# Nanobody substitutions against dTDP-4-dehydrorhamnose 3,5-epimerase

Target, dTDP-4-dehydrorhamnose 3,5-epimerase: MNIIKTEIPDVLIFEPKVFGDDRGFFMESFNQRIFNEAVGKEVNFIQDNHSKSSKNVLRGLHYQLQPYAQGKLVRCVVGEVFDVAVDIRKDSPNYGKWVGVHLSAENKKQLWIPEGFAHGFYVLSDTAEFVYKTTNYYSPEHERSILWSDSELNIEWPVSPDCSPSLSSKDLAGKAFKDSDY

Starting nanobody, numbered sequentially along the chain: QVQLVESGGGSVQAGGSLRLSCAASGTTGRISAMGWFRQAPGKEREGVAALETDRGDTYYADSVKGRFTVSLDNAKNTVYLQMNSLKPEDTALYYCAADVLRPGQSPDDFDQQYWGQGTQVTVSA

Backbone model:
Amino acid sequence: MNIIKTEIPDVLIFEPKVFGDDRGFFMESFNQRIFNEAVGKEVNFIQDNHSKSSKNVLRGLHYQLQPYAQGKLVRCVVGEVFDVAVDIRKDSPNYGKWVGVHLSAENKKQLWIPEGFAHGFYVLSDTAEFVYKTTNYYSPEHERSILWSDSELNIEWPVSPDCSPSLSSKDLAGKAFKDSDY
Amino acid sequence: QVQLVESGGGSVQAGGSLRLSCAASGTTGRISAMGWFRQAPGKEREGVAALETDRGDTYYADSVKGRFTVSLDNAKNTVYLQMNSLKPEDTALYYCAADVLRPGQSPDDFDQQYWGQGTQVTVSA
Repeated sequence: MNIIKTEIPDVLIFEPKVFGDDRGFFMESFNQRIFNEAVGKEVNFIQDNHSKSSKNVLRGLHYQLQPYAQGKLVRCVVGEVFDVAVDIRKDSPNYGKWVGVHLSAENKKQLWIPEGFAHGFYVLSDTAEFVYKTTNYYSPEHERSILWSDSELNIEWPVSPDCSPSLSSKDLAGKAFKDSDY
Repeated sequence: QVQLVESGGGSVQAGGSLRLSCAASGTTGRISAMGWFRQAPGKEREGVAALETDRGDTYYADSVKGRFTVSLDNAKNTVYLQMNSLKPEDTALYYCAADVLRPGQSPDDFDQQYWGQGTQVTVSA
């Protein structure tokens, strides 16, 4: 497992070691001991999610309010997405900064998105299957959306100039970053 | 079963106005957001306007800002799209969509989205 620190040190990229030959490949996609050592604390994942999205779908930016905040370990098992984590912790030196990472079936990269971050992704391939572990259960009363195109965040989504992303009505009506209530 | 029924489409000359309605029925959960989407011939479906139901946050596409207004009538469980200063470029099939939170636990990022059948808007030059 190769561990890469991003521009926001709490946001980590995990690269599994891949062993393979003409018949296929093997990788240890998650190891609790390695993960806890890399993060520097015990992290307990209690829910696994799997989604499939078509090309040009954008989901996010999502977070849950305390005490239902979620850490997420995310990966793309089919296709490719541009995955974004935004630091929304008001006391953080990185408040309002973001990290974007290409996650794909080919690169096998995983992104650790700590509690106190908003998360979203944009589908680049014809389809993408996205798999992730969370540190807390889904709580719809605590879920919030921040606007994907917020001018203060200025996220550089790889959207073609003549395309509009496909979003849910909830994500289209996301709140401005400055007005978010984490 | 959630059902969305659009009405109010039709033909109008450039500069005219139309008001679209979308009545929601059959919900077994809470509607968290509603939106209007449109699809012109040969083009992809695009978001036009949306409203988040708890906080009243709204979205408008740049091409319709200042001309279109989305609103909600809670008593009728109906969302509206007031379309003013219509242009030929607004000609499209307009769809209503609703995001519904189901009772119980759902996965993150996955409110169930429901669609209406669409209502045609045609704007003559």

All structures and binding outcomes described here were computed, not measured.

## 1. L101E

The predicted effect of L101E, in CDR3, was that binding became neither stronger nor weaker. The leucine had rested against target P140, whereas the glutamate found no lasting partner. That small nonpolar contact therefore seemed dispensable, and the starting sequence remained the working design.

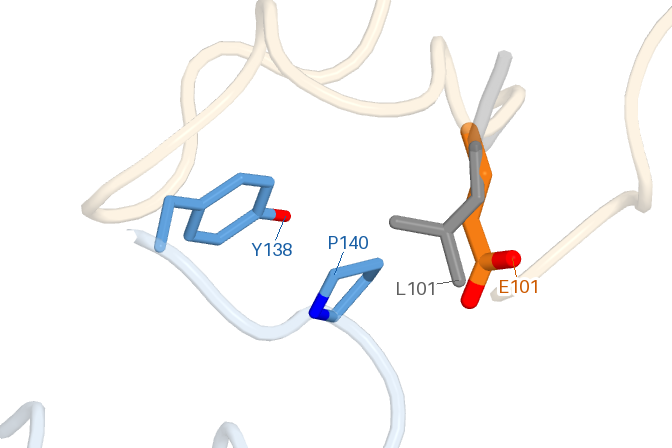
L101E is shown near target Y138 and P140, with the old side chain in gray, the new one in orange and target residues in blue. Each close-up shows one of several predicted models, with close polar atoms joined by dashes; the text counts only contacts that most of the models share.

## 2. E52D

For binding to the target, E52D in CDR2 was predicted to be beneficial. The glutamate had only grazed target A173, but the aspartate, one methylene shorter, formed a salt bridge with target K170. Binder D54 also paired with that lysine, while binder D111 let go of it. In CDR3, D108 moved against target H62 and away from the like-charged target E143. The gain may have come from this wider rearrangement as much as from the new bridge. This mutant became the working design.

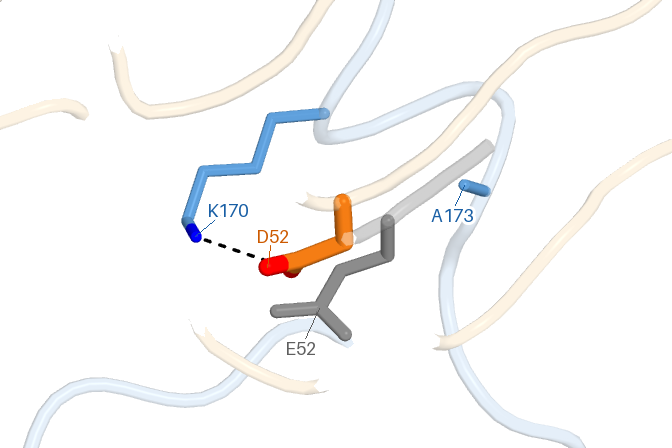
E52D is shown with target K170 and A173.

## 3. D57N

With D57N in CDR2, the nanobody was expected to bind about as tightly as the working design. The neutral amide gave up a salt bridge to target K175 and lay against target A173 instead. The ion pair apparently contributed little, as is common when water competes for both charges. The substitution was not kept.

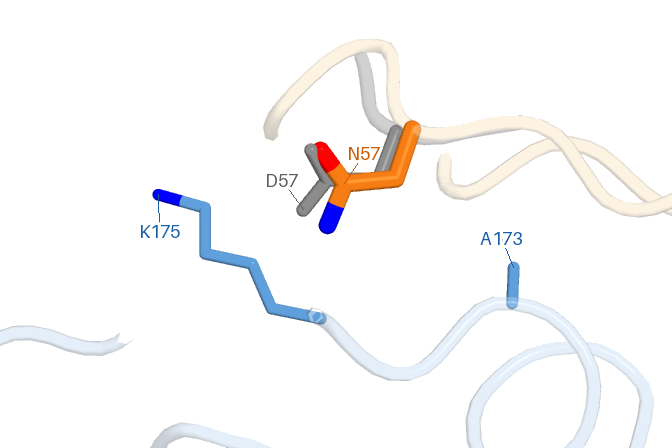
D57N is shown with target A173 and K175.

## 4. R30K + A50L + S106N + D108V

The predicted effect of R30K + A50L + S106N + D108V was much weaker binding. No reliable pose emerged, so only the former contacts could be read. Binder R30 and S106 had engaged target Y138, A50 had sat against target S169, and D108 had formed a hydrogen bond to target H62 and a salt bridge to target K72. Crowding by leucine or the loss of polar bonds with valine could have been responsible, but neither was tested alone. The mutant was discarded.

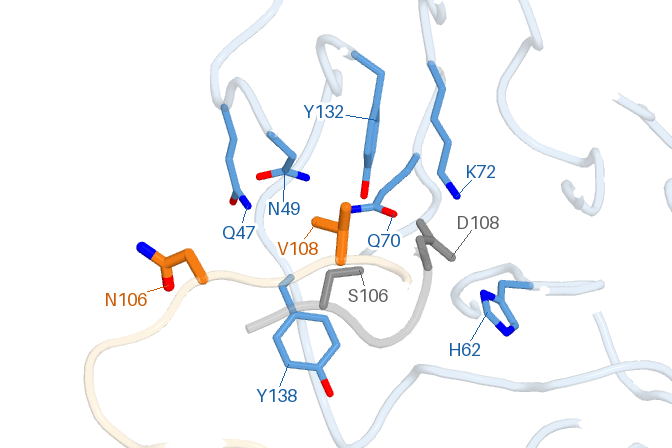
D108V and S106N are shown with the mutant laid onto the earlier pose, near target Q47, N49, H62, K72, Y132 and Y138.

## 5. Y59L

Y59L, in CDR2, was modelled as harmful to binding. Leucine still met target L172 and A173, as the tyrosine had, and also reached target L147. However, binder G35 lost its backbone hydrogen bond to target S169, and binder A50 slipped from that serine toward target A173. The broad aromatic ring may have held the nanobody in register on this helix in a way that a branched side chain could not. Tyrosine was retained.

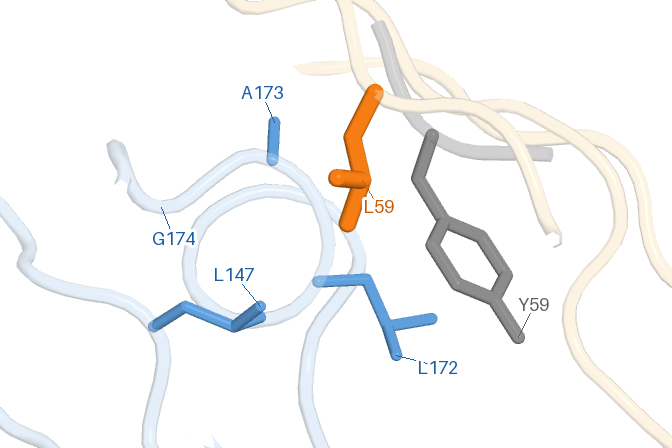
Y59L is shown with target L147, L172, A173 and G174.

## 6. A33G + D57N + P107S

Carrying A33G + D57N + P107S, the nanobody was predicted to bind far more tightly. In CDR1, glycine only brushed target S169 and K170, where alanine had pressed against them. Binder N57 lay against target K175 without a salt bridge. In CDR3, proline's contacts with target Y138 and E143 passed to binder D108, while the new serine hydrogen-bonded to target Y132 and the backbone of binder S106 bonded to target Q47.

The improvement came even though binder D52 and D54 lost their bridges to target K170. Since D57N alone had been neutral, extra room at position 33 or a reseated CDR3 was the more plausible cause, though the two could not be separated. All three substitutions entered the working design.

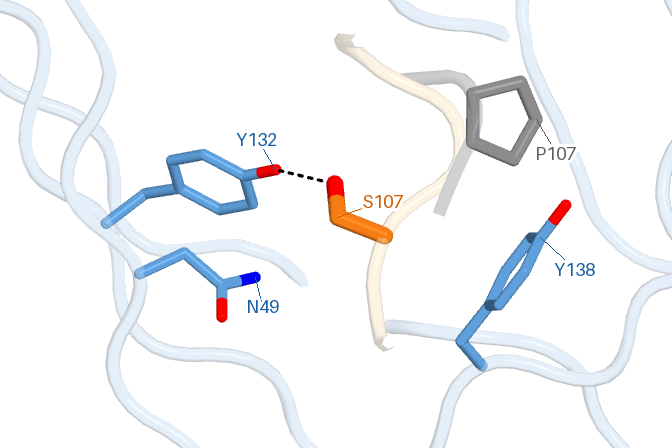
P107S is shown with the old binder laid onto the new pose, near target N49, Y132 and Y138.

## 7. G33L + Y59W + D109I

The expected effect of G33L + Y59W + D109I was a large loss of binding, and the complex could not be modelled with confidence. Leucine and tryptophan added bulk facing the target's S169–A173 helix. Isoleucine removed a CDR3 carboxylate that had hydrogen-bonded to target H62 and Y132. Any of these might have disrupted the fit, and none was carried forward.

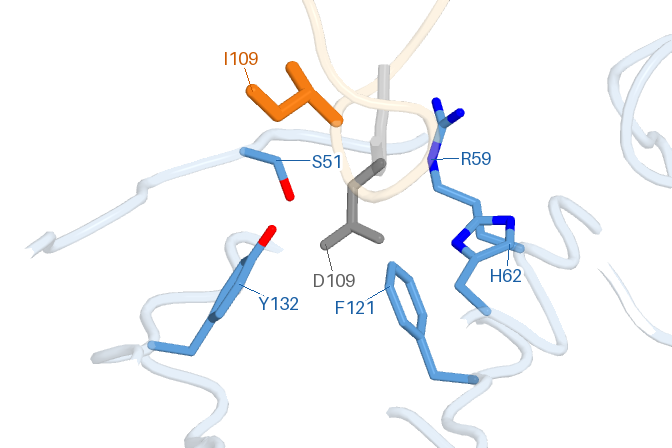
D109I is shown with target S51, R59, H62, F121 and Y132.

## 8. N57D + L101R + D108P + F110G

For binding, N57D + L101R + D108P + F110G was computed to be beneficial. Binder D57 regained its salt bridge to target K175, and R101 hydrogen-bonded to target Y138, which leucine had simply leaned on. Proline at 108 preserved the contacts with target H62, Y138 and E143 without placing a negative charge beside that glutamate.

Glycine at 110 gave up phenylalanine's contact with target R59, and binder D109 settled against the arginine while losing its bond to target H62. Binder D52 also recovered its bridge to target K170. Relief of charge repulsion was a reasonable explanation, but no substitution could be credited alone. This mutant became the working design.

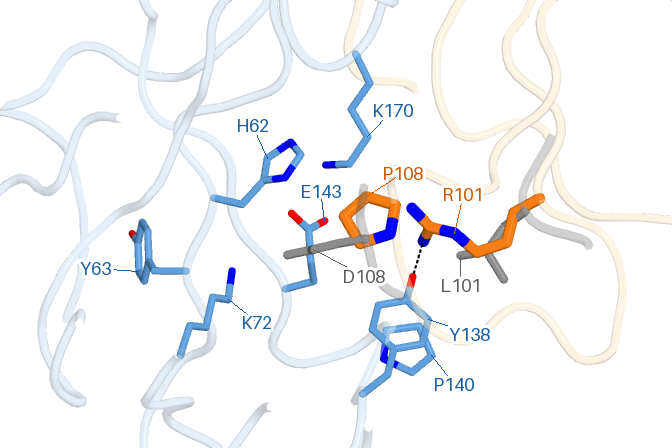
D108P and L101R are shown with target H62, K72, Y138, P140, E143 and K170.

## 9. D52Y + D99F + P108E

With D52Y + D99F + P108E, the nanobody was expected to bind far more loosely. Tyrosine at 52 forfeited the salt bridge to target K170. Phenylalanine at 99, in CDR3, still touched target S169 and K170 but could not hydrogen-bond to their backbone as aspartate had. Glutamate at 108 bonded to target H62, yet returned a negative charge to the vicinity of target E143. Binder A50 and Y59 also lost their hold on target L172. The damage may have been cumulative, and the working design stood.

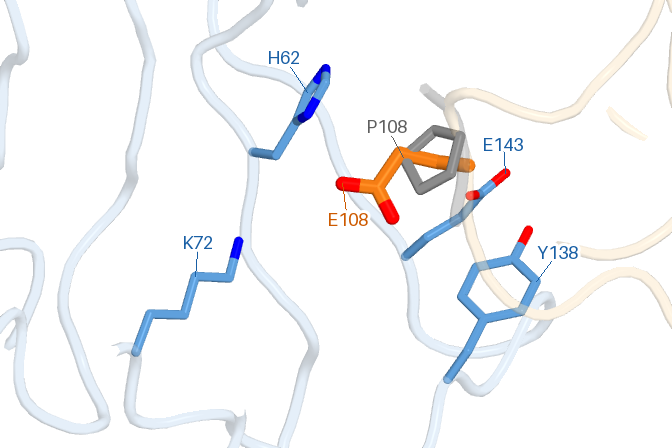
P108E is shown with target H62, K72, Y138 and E143.

## 10. S32T + Q105I + Q112T + Q113R

The computed effect of S32T + Q105I + Q112T + Q113R was weaker binding. The first three positions, one in CDR1 and two in CDR3, had little or no contact with the target before or after. Arginine at 113 gained hydrogen bonds to target S169 and the backbone of target L167, while binder P108 lost contact with target E143. These mostly added contacts did not explain the decline. The mutant was set aside.

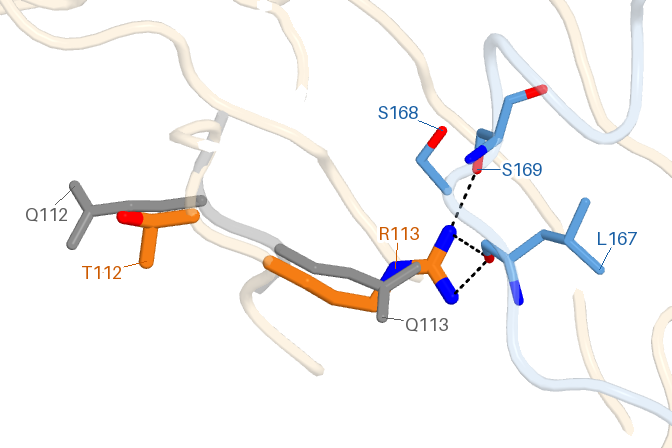
Q113R and Q112T are shown with target L167, S168 and S169.

## 11. S32T + G35I + D99E + S107K

S32T + G35I + D99E + S107K was predicted to harm binding, and the pose shifted. Threonine at 32 made no stable contact. Isoleucine at 35 lay against target S168, S169 and L172, but glycine's backbone bond to S169 was gone. The longer acid at 99 still bonded to target S169, though no longer to the backbone of target K170. Lysine at 107 traded serine's bond to target Y132 for a backbone bond to target Y138.

Framework residue F37 of the binder also parted from target L172. Larger side chains near the helix may have displaced the nanobody, and none of the four was kept.

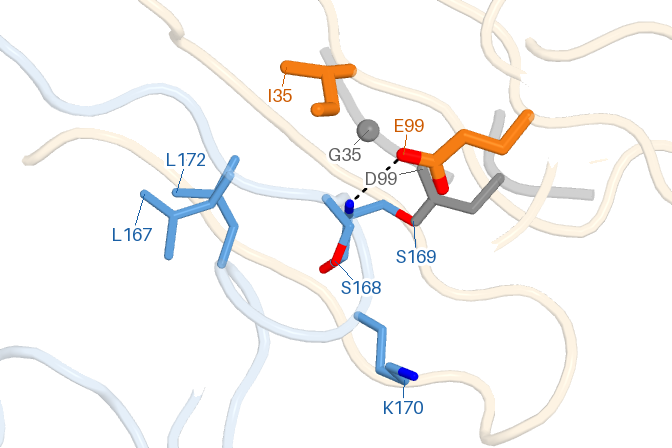
D99E and G35I are shown with target L167, S168, S169, K170 and L172.

## 12. S106K

Bearing S106K in CDR3, the nanobody was modelled as binding much like the working design. Both residues hydrogen-bonded to target Q47 through their backbone, which probably explained why a longer, charged side chain made no difference. Serine stayed.

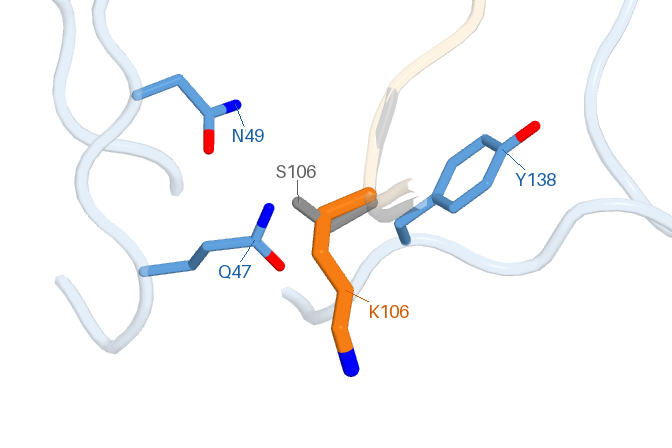
S106K is shown with target Q47, N49 and Y138.

## 13. D52E

The expected effect of D52E was no appreciable change in binding. The restored glutamate lost the salt bridge to target K170 and only skimmed that lysine and target A173. Aspartate had been favored in mutant 2, so its advantage seemed to depend on the surrounding sequence, which had since changed in both CDR1 and CDR3. The working design kept D52.

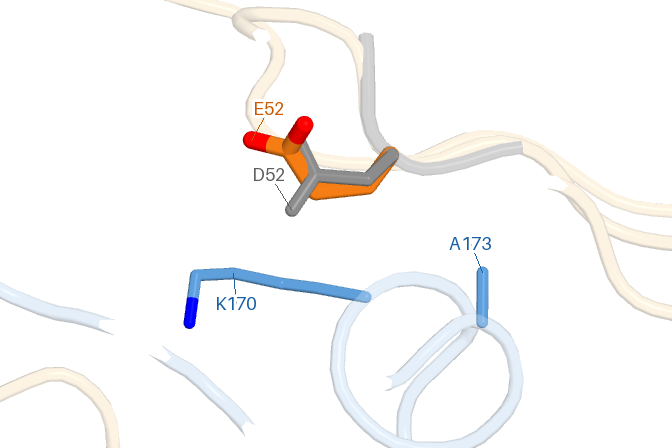
D52E is shown with target K170 and A173.

## 14. R55W

For binding, R55W in CDR2 was computed to be inconsequential. Arginine had hydrogen-bonded to the backbone of target P140 and E143, but sat near the positive charges of target R144 and K170. Tryptophan kept the bond to E143 and lay against target E141 and R144, while binder D54 and R101 gained salt bridges to target K170 and E143, respectively. The lost bond and the improved electrostatics may have cancelled. Arginine was retained.

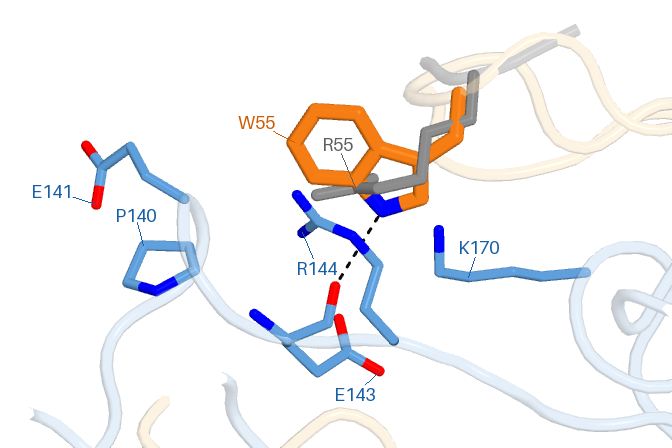
R55W is shown with target P140, E141, E143, R144 and K170.

## 15. G33S

With G33S in CDR1, the nanobody was predicted to bind far more loosely. Serine pressed against target S169 and K170 and even added a hydrogen bond to the K170 backbone, but binder A50 lost its contact with target S169. Even a small side chain here seemed to hinder close seating on the helix. That reading agreed with mutants 6 and 7, in which removing alanine accompanied a gain and introducing leucine accompanied a loss. Glycine stayed.

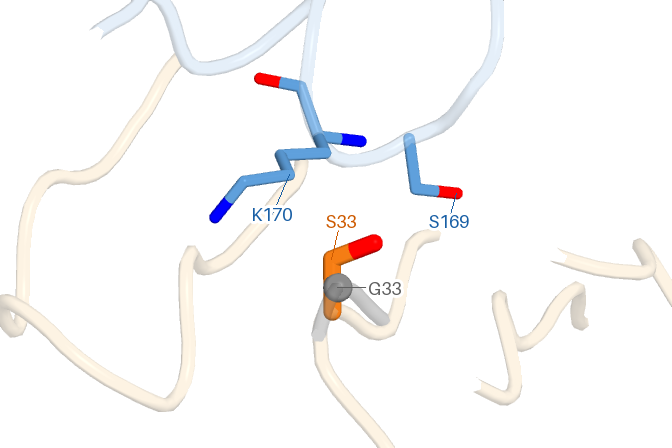
G33S is shown with target S169 and K170.

## 16. A50M + S106T + D109V + Q113S

The predicted effect of A50M + S106T + D109V + Q113S was much weaker binding, with no dependable pose. Binder A50 had fitted against target S169 and L172, and D109 had lain against target R59 and bonded to it through the backbone. S106 had used only its backbone, and Q113 had scarcely reached the target. Enlarging position 50 and making position 109 hydrophobic were the stronger suspects, echoing mutants 4 and 7, but neither was isolated. The mutant was discarded.

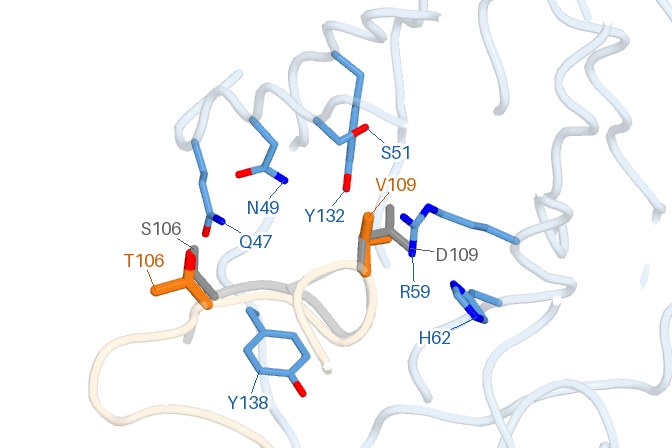
D109V and S106T are shown with target Q47, N49, R59, H62, Y132 and Y138.

## 17. D57N

D57N was predicted to be inconsequential for binding in this background too. Asparagine remained against target K175 and lost only the salt bridge, supporting the inference that the charge was optional. The working design kept aspartate.

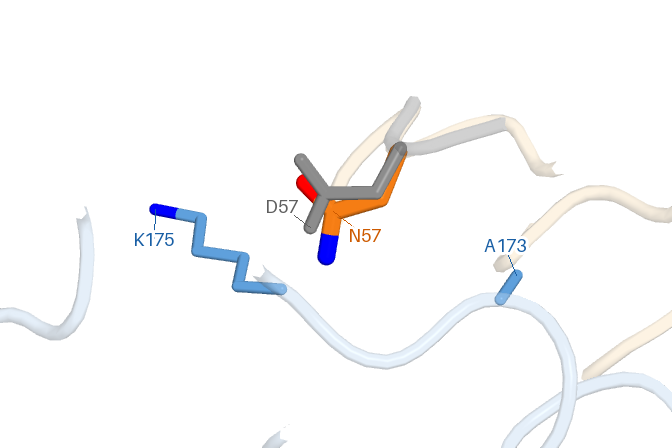
D57N is shown with target A173 and K175.

## The final design

Mutant 8 was the best design overall. It differed from the start by A33G + E52D + L101R + P107S + D108P + F110G, had a confidently modelled interface, and was predicted to bind far more strongly.

Final sequence: QVQLVESGGGSVQAGGSLRLSCAASGTTGRISGMGWFRQAPGKEREGVAALDTDRGDTYYADSVKGRFTVSLDNAKNTVYLQMNSLKPEDTALYYCAADVRRPGQSSPDGDQQYWGQGTQVTVSA

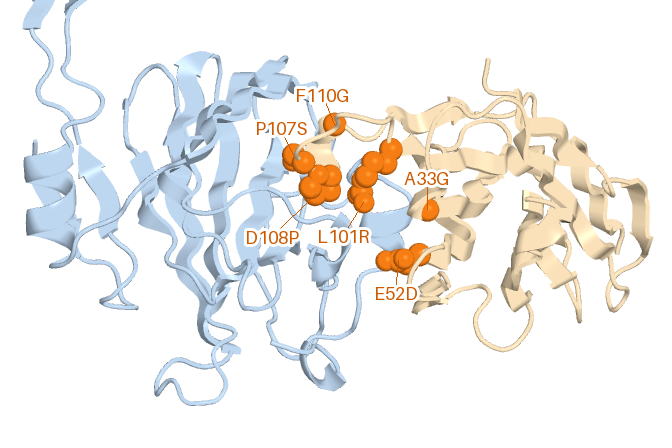
The whole final complex is shown with the target in pale blue, the binder in pale orange and the side chains that differ from the start as orange spheres.

## What the predictions favored

Above all, the predictions favored a close fit to the target's S169–A173 helix. On the binder, this meant glycine at 33, tyrosine at 59 against target L172 and A173, and F37 beside target L172. The best design also kept small residues at 35 and 50, and an aspartate at 99 bonded to the backbone of target S169 and K170, although these were varied only in combination. Aspartate at 52 could pair with target K170, with a benefit that depended on context.

A second patch was held by CDR3, where most of the evidence came from combined substitutions. The favored arrangement had R101 bonded to target Y138, the backbone of 106 to target Q47, and S107 to target Y132. An uncharged P108 lay against target H62, Y138 and E143, and D109 against target R59. Binder positions 55, 57 and 106 tolerated quite different side chains or charges.

The clearest changes to avoid were a side chain at 33 and leucine in place of Y59. More tentatively, the predictions disfavored bulk at 35, 50 or 99, an acid at 108, and a hydrophobic residue at 109. Additional hydrogen bonds did not rescue mutants that appeared to disturb the fit against the helix.